Designing a minibinder for ribosome-binding factor A

The target is ribosome-binding factor A from Chloroflexota.

Target sequence: MAKPMTRRQKRVSELLRREICYLLKTKIKDPRLGFVTVTDVEVSFDLKDAYVYVSALEGAERKEEILEGLNSASGFLRRQIAEALRLKFIPRLKFLWDDSLERGQRIEKILRKLAEERNERGDSESP

Starting binder sequence: GLSEEELEERERFAQFNKGPLILMILIYQIVKKIPDEEERKRKAEEKRKELREVMESGEPDEEAERKLEKLRKKLKEELERVEEEARRR

Computed backbone of the complex, before any changes:
Amino acid sequence: MAKPMTRRQKRVSELLRREICYLLKTKIKDPRLGFVTVTDVEVSFDLKDAYVYVSALEGAERKEEILEGLNSASGFLRRQIAEALRLKFIPRLKFLWDDSLERGQRIEKILRKLAEERNERGDSESP
Amino acid sequence: GLSEEELEERERFAQFNKGPLILMILIYQIVKKIPDEEERKRKAEEKRKELREVMESGEPDEEAERKLEKLRKKLKEELERVEEEARRR
Repeated sequence: MAKPMTRRQKRVSELLRREICYLLKTKIKDPRLGFVTVTDVEVSFDLKDAYVYVSALEGAERKEEILEGLNSASGFLRRQIAEALRLKFIPRLKFLWDDSLERGQRIEKILRKLAEERNERGDSESP
Repeated sequence: GLSEEELEERERFAQFNKGPLILMILIYQIVKKIPDEEERKRKAEEKRKELREVMESGEPDEEAERKLEKLRKKLKEELERVEEEARRR
């Protein structure tokens, strides 16, 4: 049975998710990584490993190509993360395919999490 | 560390990235209800094209967010119809 993440793990996970999303959109020009999105990041208790869950518009058909591109970019991503977040230890990035979106098993969890982040961080945008 | 401006930029990208993720979920939920594999692929390509067009504006600006919101509402309505039809079969 998996234990809930600590507050520290949650904080580092969210920081990594934001930075990885940013880097994939702005700094990575690998054509294999076109419309890849990060669905979640989970760090280990000791903060040495980060499990980065990804999905793509093309679905699982390009799964291996996408994971290979992400693995080849992992060194660059770790360096950029180290520079940006000033972490004491840079977690090893382990990219995992998230097929729960294809089965709908995480849709409520993801929507709930996104709604919580919007409410916590400020006012909703009004028209 | 990051400057205050760089942190704001990260936040804008994080908020913008949530839109496409939600749309990918909605698209997948809609098309998975289609039993015929060829029709499922065709419909998925059509909806991916719509999302790609919004993503081509590229910048997390107000127009891109408005387009994403409009598409999200459209897809939510479609998903509700498809789920209703599936229950009634």

Every structure and every effect on binding that we discuss comes from computation, not from measurement.

Variant 1. We begin with Gln29Lys, in the binder's first helix, and predicted binding is essentially unchanged. The substitution adds a positive charge, but neither design settles into a reliable position on the target, so we have no contacts to compare. The starting design remains the current lead.

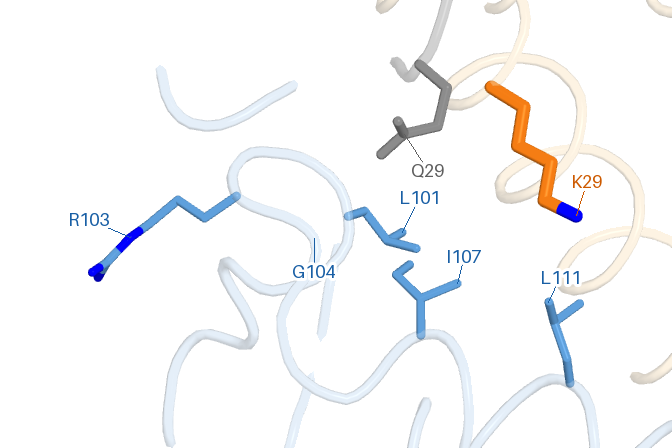
Gln29Lys is shown with target Leu101, Gly104 and Ile107, with the old side chain in gray, the new one in orange and target residues in blue. Here and below, any dashes link polar atoms that lie close in one sampled model; the text counts only contacts that most of the models share.

Variant 2. Arg10Glu in the first helix and Leu51Tyr in the second together rank lower. One reverses a charge, and the other puts a large, partly polar ring in place of an aliphatic side chain. With the binder's placement still uncertain, we cannot say which matters.

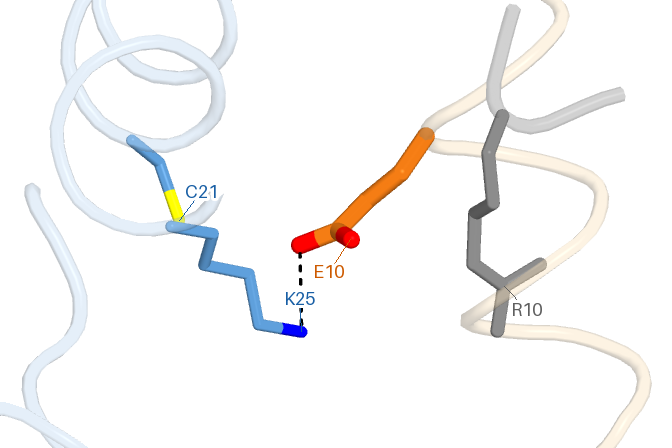
Arg10Glu is shown with target Cys21 and Lys25, the old binder laid onto the new pose.

Variant 3. Next come Glu11Arg and Phe13Leu, both in the first helix, and the pair is expected to hurt. The binder trades a negative charge for a positive one and gives up an aromatic ring. Again there is no trustworthy model of the complex to explain the result.

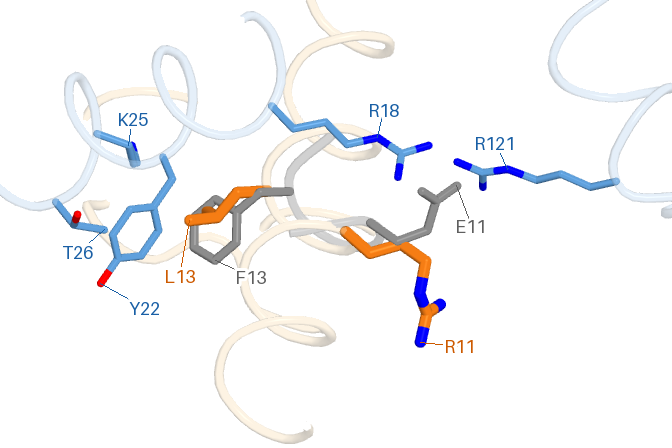
Phe13Leu and Glu11Arg are shown with target Arg18, Tyr22, Lys25, Thr26 and Arg121.

Variant 4. For Gly1Asp at the binder's amino terminus and Lys18Met in its first helix, the predicted effect is negative. Together they add an acid and replace a base with a hydrophobic side chain. The docking stays unresolved, and so does the cause.

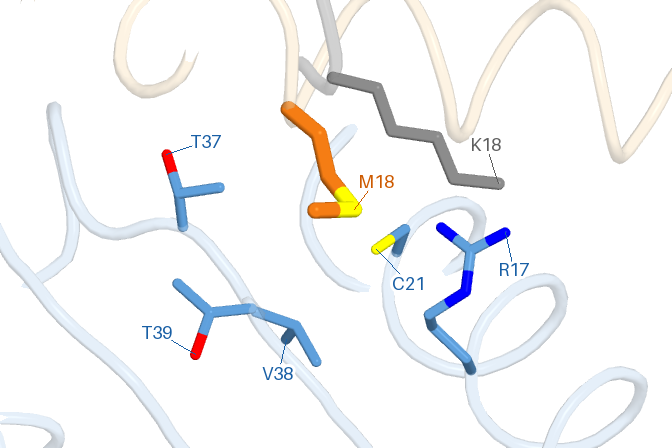
Lys18Met is shown with target Arg17, Cys21 and Thr37, the old binder laid onto the new pose.

Variant 5. Glu11Lys, with Arg48Asn in the second helix, ranks about level with the starting design, which we keep. There is still no dependable pose. Notice, though, that a positive charge at binder position 11 does not always bring a lower rank, so we should hesitate to blame it for variant 3.

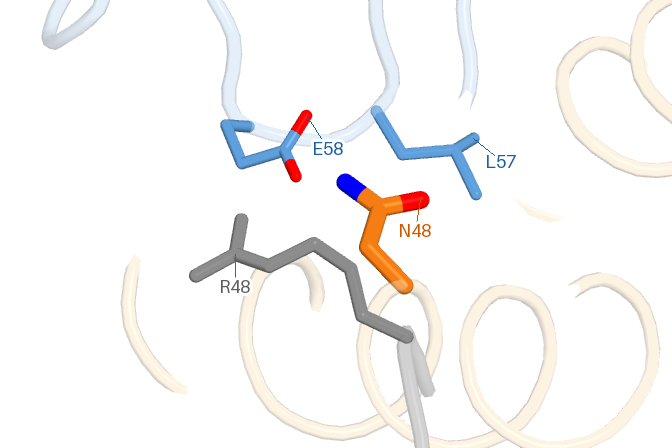
Arg48Asn is shown with target Leu57 and Glu58.

Variant 6. With Glu11Asp and Phe13Glu, predicted binding is weaker. The first shortens an acid, while the second turns a hydrophobic ring into a charge. Losing binder Phe13 is what this shares with variant 3, a clue that we cannot check without a reliable pose.

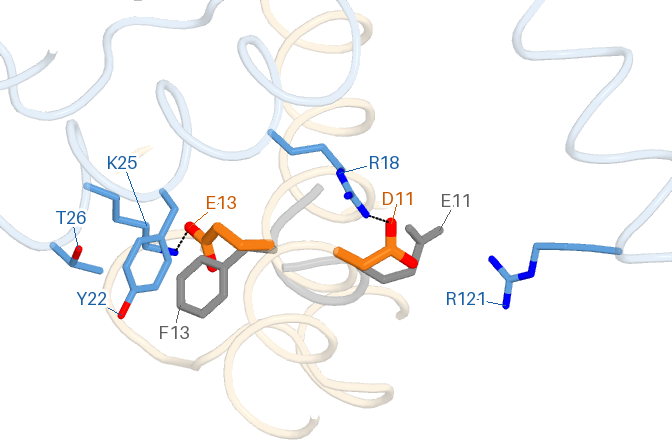
Phe13Glu and Glu11Asp are shown with target Arg18, Tyr22, Lys25, Thr26 and Arg121.

Variant 7. Tyr28Phe in the first helix and Lys47Phe in the second rank higher, and both go into the current lead. We now have a credible complex. Binder Phe28 rests against target Leu101 and Glu102, where a ring without a hydroxyl may be easier to bury. Binder Phe47 has no consistent contact with the target, but it could help the binder's own fold, so we cannot divide the credit.

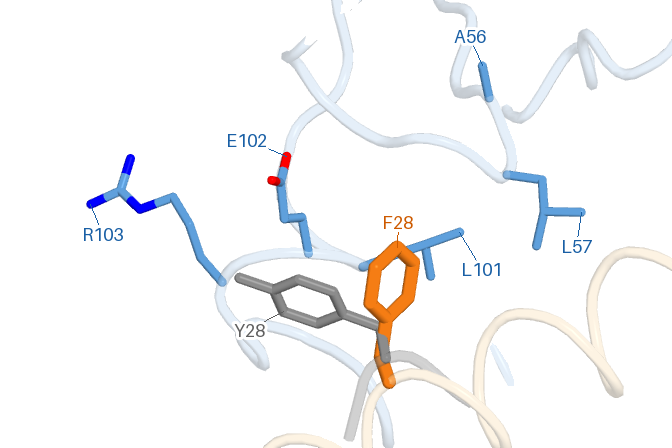
Tyr28Phe is shown with target Leu57, Leu101 and Glu102.

Variant 8. Phe13Gln and Lys32Ser, both in the first helix, are expected to hurt. In the current lead, binder Phe13 lies against Tyr22, Lys25 and Thr26 on a target helix, while binder Lys32 only grazes target Gly104. After the substitutions, the pose becomes uncertain again. The lost ring is the likelier cause, since glutamine offers far less nonpolar surface.

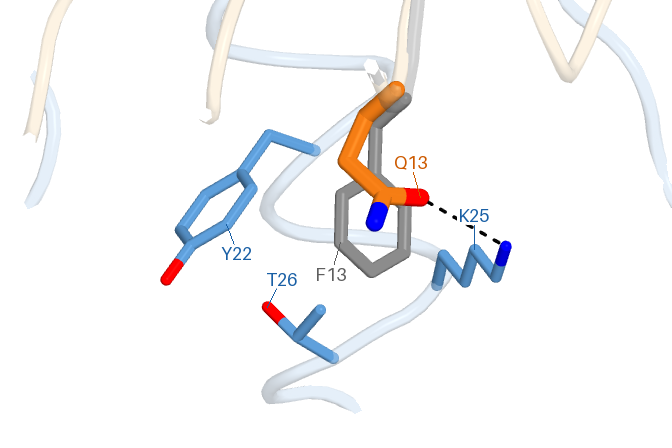
Phe13Gln is shown with target Tyr22, Lys25 and Thr26.

Variant 9. With the single substitution Pro20Ile, in the first helix, predicted binding is much stronger, and this becomes the current lead. The proline had no lasting target contact, and the isoleucine merely brushes target Thr37. More happens nearby: binder Asn17 now packs against target Cys21 and hydrogen-bonds to the backbone of target Val38. That comes despite binder Arg10 losing a hydrogen bond to target Tyr22, and binder Lys18 approaching the like-charged target Arg17. Proline lacks the backbone hydrogen that a helix needs, so removing it plausibly lets this stretch seat better.

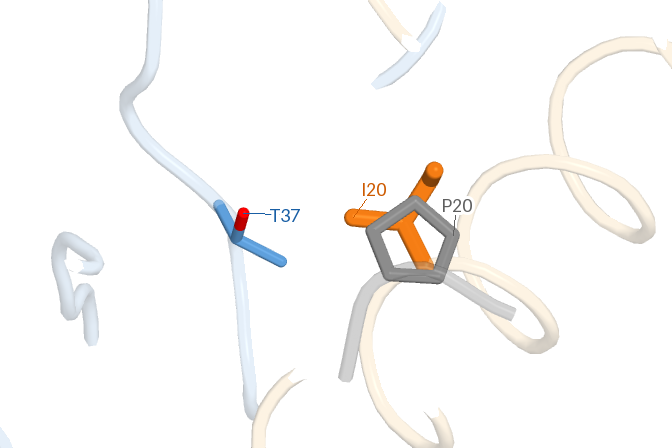
Pro20Ile is shown with target Thr37.

Variant 10. Phe13Leu and Leu21Pro together have a negative predicted effect. Binder Leu13 still reaches target Tyr22 and Lys25, but not Thr26, and position 21 shifts from target Thr39 to Leu101. Although binder Ile20 sits more closely on target Thr37, binder Asn17 loses its hydrogen bond to the target backbone, and binder Ile25 leaves target Leu111. A proline distorting the helix could explain these scattered losses, and the smaller residue at 13 may add to them.

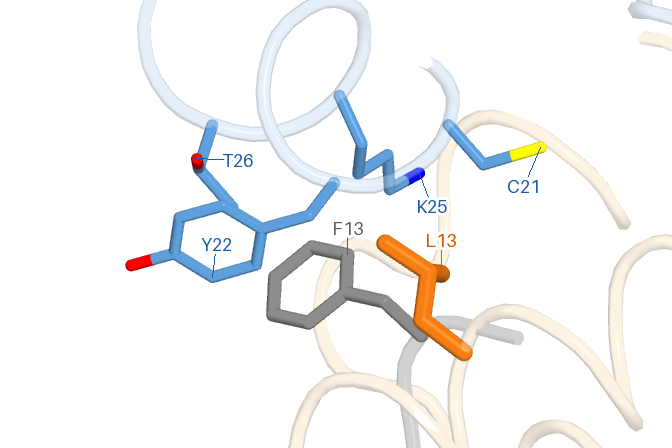
Phe13Leu is shown with target Cys21, Tyr22, Lys25 and Thr26.

Variant 11. Gln15Asp with Asn17Tyr, both in the first helix, ranks lower. Binder Gln15 had hydrogen-bonded to target Arg121, and the shorter aspartate makes no steady contact despite its complementary charge. Binder Tyr17 stays against target Cys21 but drops the bond to the Val38 backbone, and binder Ile22 leaves target Leu114. A new hydrogen bond from binder Glu9 to target Tyr22, and relief of the repulsion at binder Lys18, apparently do not compensate.

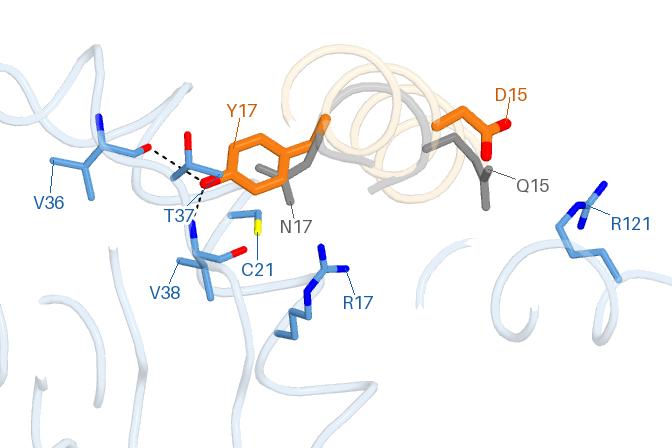
Asn17Tyr and Gln15Asp are shown with target Cys21, Val38 and Arg121.

Variant 12. When we make Arg10Trp and Arg52Leu, predicted binding is far weaker. In the first helix, binder Arg10 had packed against target Arg18, Glu19 and Tyr22, forming a salt bridge with Glu19. In the second, binder Arg52 had lain against target Phe35 and paired with Glu58. Neither hydrophobic replacement can form a salt bridge, and the complex loses its defined pose. Charge pairing probably helps to position the binder, though we cannot tell which arginine matters more.

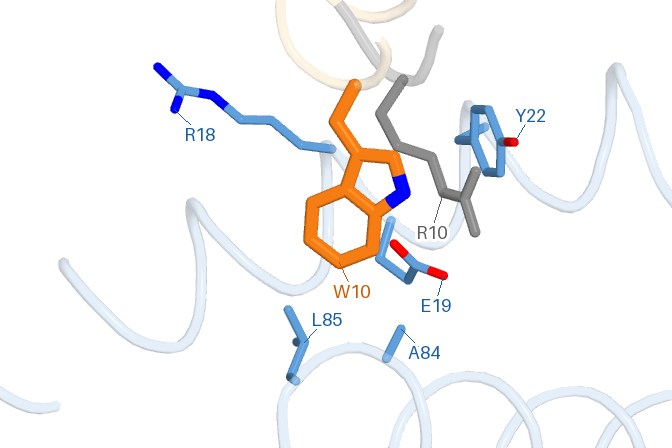
Arg10Trp is shown with target Arg18, Glu19 and Tyr22.

Variant 13. Glu9Lys and Ile22Val, in the first helix, leave the ranking about where it was and are not kept. Binder position 9 leans on target Tyr22 with either charge, which suggests that the side chain's carbons make the contact. Binder Val22 keeps target Leu114 and loses Pro127, an apparently dispensable contact at the target's tail.

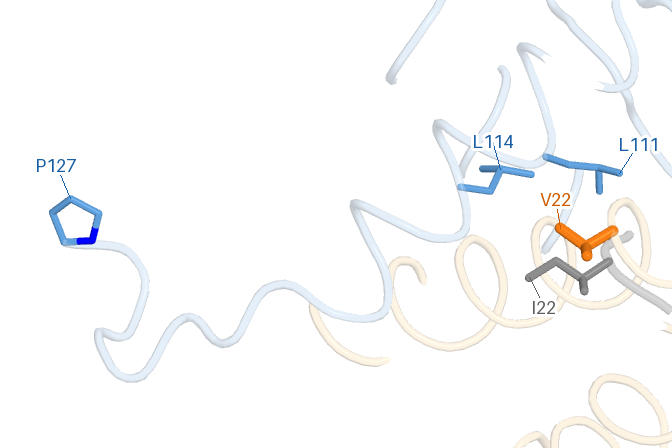
Ile22Val is shown with target Leu111, Leu114 and Pro127.

Variant 14. The predicted effect of Leu2Met and Arg48Glu is neutral, so the current lead stands. In the binder's opening loop, methionine meets target Ala84 just as leucine did. In the second helix, binder Glu48 keeps the contact with target Leu57 but puts a negative charge near target Glu58. That repulsion seems tolerable, perhaps because water screens it.

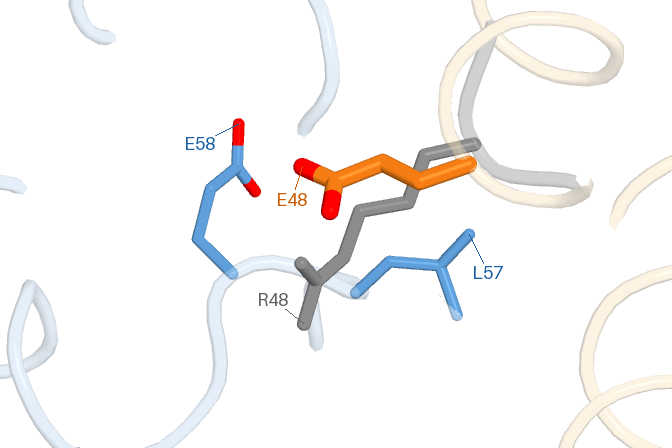
Arg48Glu is shown with target Leu57 and Glu58.

Variant 15. Lys18Gln in the first helix, with Gly58Pro in the loop after the second, is expected to help, and both join the current lead. Binder Lys18 had a salt bridge to target Glu117 but also sat near the positive target Arg17. Neutral glutamine gives up both and packs against target Leu114. Binder position 58 only skims target Lys25 before and after, but binder Ser57 gains a backbone hydrogen bond to that lysine, possibly because proline stiffens the loop. Either substitution could be responsible, and variant 4 cautions that removing this lysine's charge need not suffice.

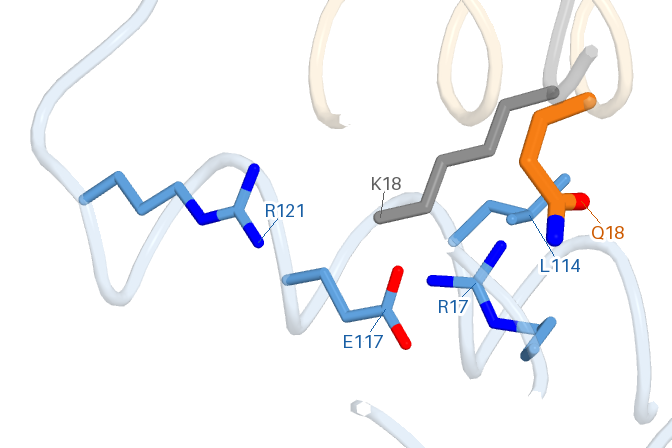
Lys18Gln is shown with target Arg17, Leu114 and Glu117.

Variant 16. Arg48Gln, on its own, makes no real difference to predicted binding and is set aside. Binder Arg48 touches target Leu57 and Glu58, whereas glutamine touches only Leu57. Taken with the asparagine and glutamate we saw here earlier, this suggests that charge matters little at this position.

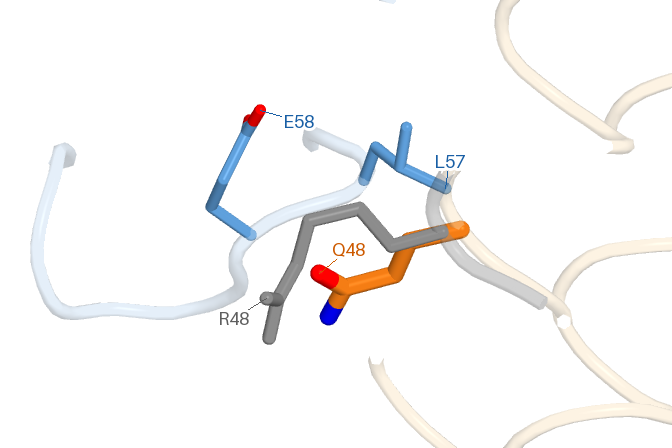
Arg48Gln is shown with target Leu57 and Glu58.

Variant 17. Phe16Met in the first helix and Lys70Glu in the third rank about the same as the current lead, which we retain. Neither position engages the target consistently, before or after. Elsewhere, binder Asn17 gains packing against target Val38 and binder Arg48 loses it against target Glu58, with no apparent net effect.

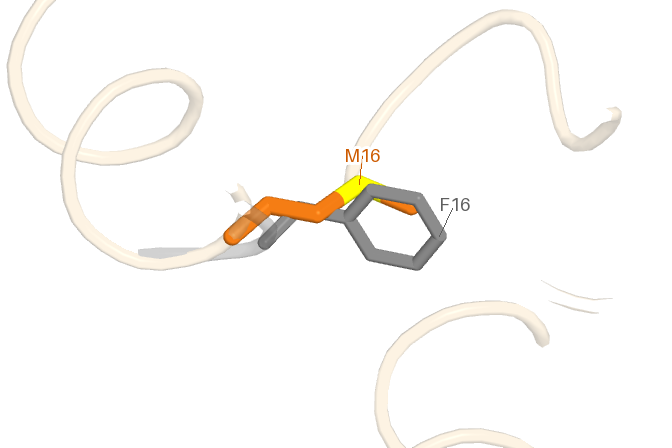
Phe16Met is shown, with no target residue close enough to be drawn.

Variant 18. With Glu80Lys, in the third helix, predicted binding holds steady, and the substitution is not adopted. Neither side chain has a persistent target contact, which is presumably why reversing the charge goes unnoticed.

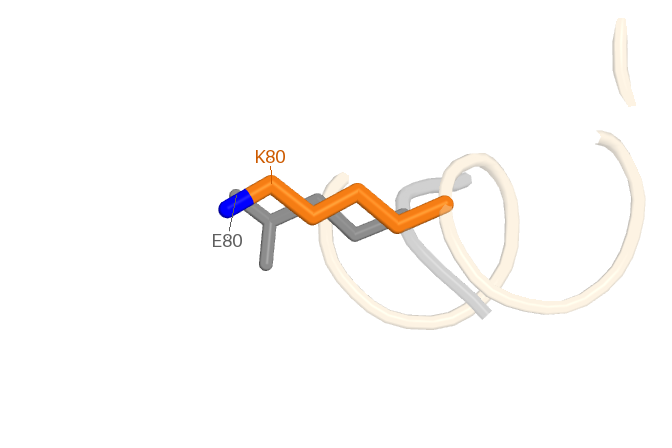
Glu80Lys is shown, with no target residue close enough to be drawn.

The best design overall is variant 15, carrying Lys18Gln, Pro20Ile, Tyr28Phe, Lys47Phe and Gly58Pro. It ranks far higher than the starting design, and its interface is predicted with confidence.

Final binder sequence: GLSEEELEERERFAQFNQGILILMILIFQIVKKIPDEEERKRKAEEFRKELREVMESPEPDEEAERKLEKLRKKLKEELERVEEEARRR

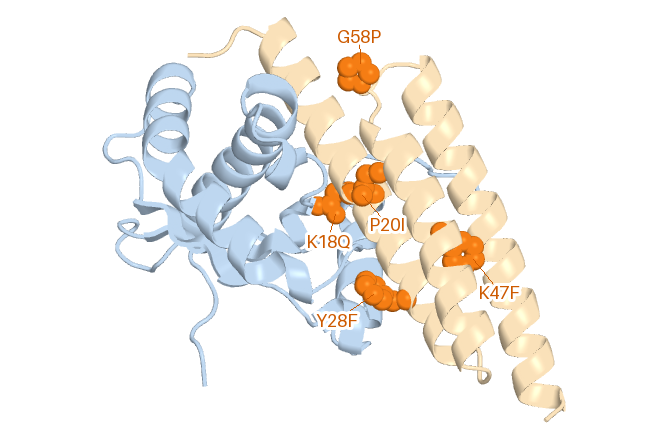
The whole final complex is shown with the target in pale blue, the binder in pale orange and the side chains that differ from the start as orange spheres.

So what does this target want? The predictions favor a first helix with no proline at 20 or 21 and a broad hydrophobic face. Binder Leu21, Ile22, Met24, Ile25, Ile27 and Phe28 together cover target Leu57, Leu101, Ile107, Ile110, Leu111 and Leu114, although several of these binder positions were never varied. At 13, the predictions favor an aromatic ring against target Tyr22, Lys25 and Thr26. Every variant that replaces it ranks lower, though always with a second substitution present.

Around that core, the models favor well-placed polar groups: a small amide at binder position 17 to bond with the target's Val38 backbone, and arginines at 10 and 52 to pair with target Glu19 and Glu58. Binder Glu11 also pairs with target Arg18 and Arg121, but its importance is unproven. Glutamine at 18 and proline at 58 are favored as a pair, as are the phenylalanines at 28 and 47. Binder positions 2, 9, 16, 48, 70 and 80 appear tolerant, as does valine at 22.

What the predictions argue against is kinking the contact helix, shrinking the ring at 13, or trading the salt bridges and hydrogen bonds above for hydrophobic bulk.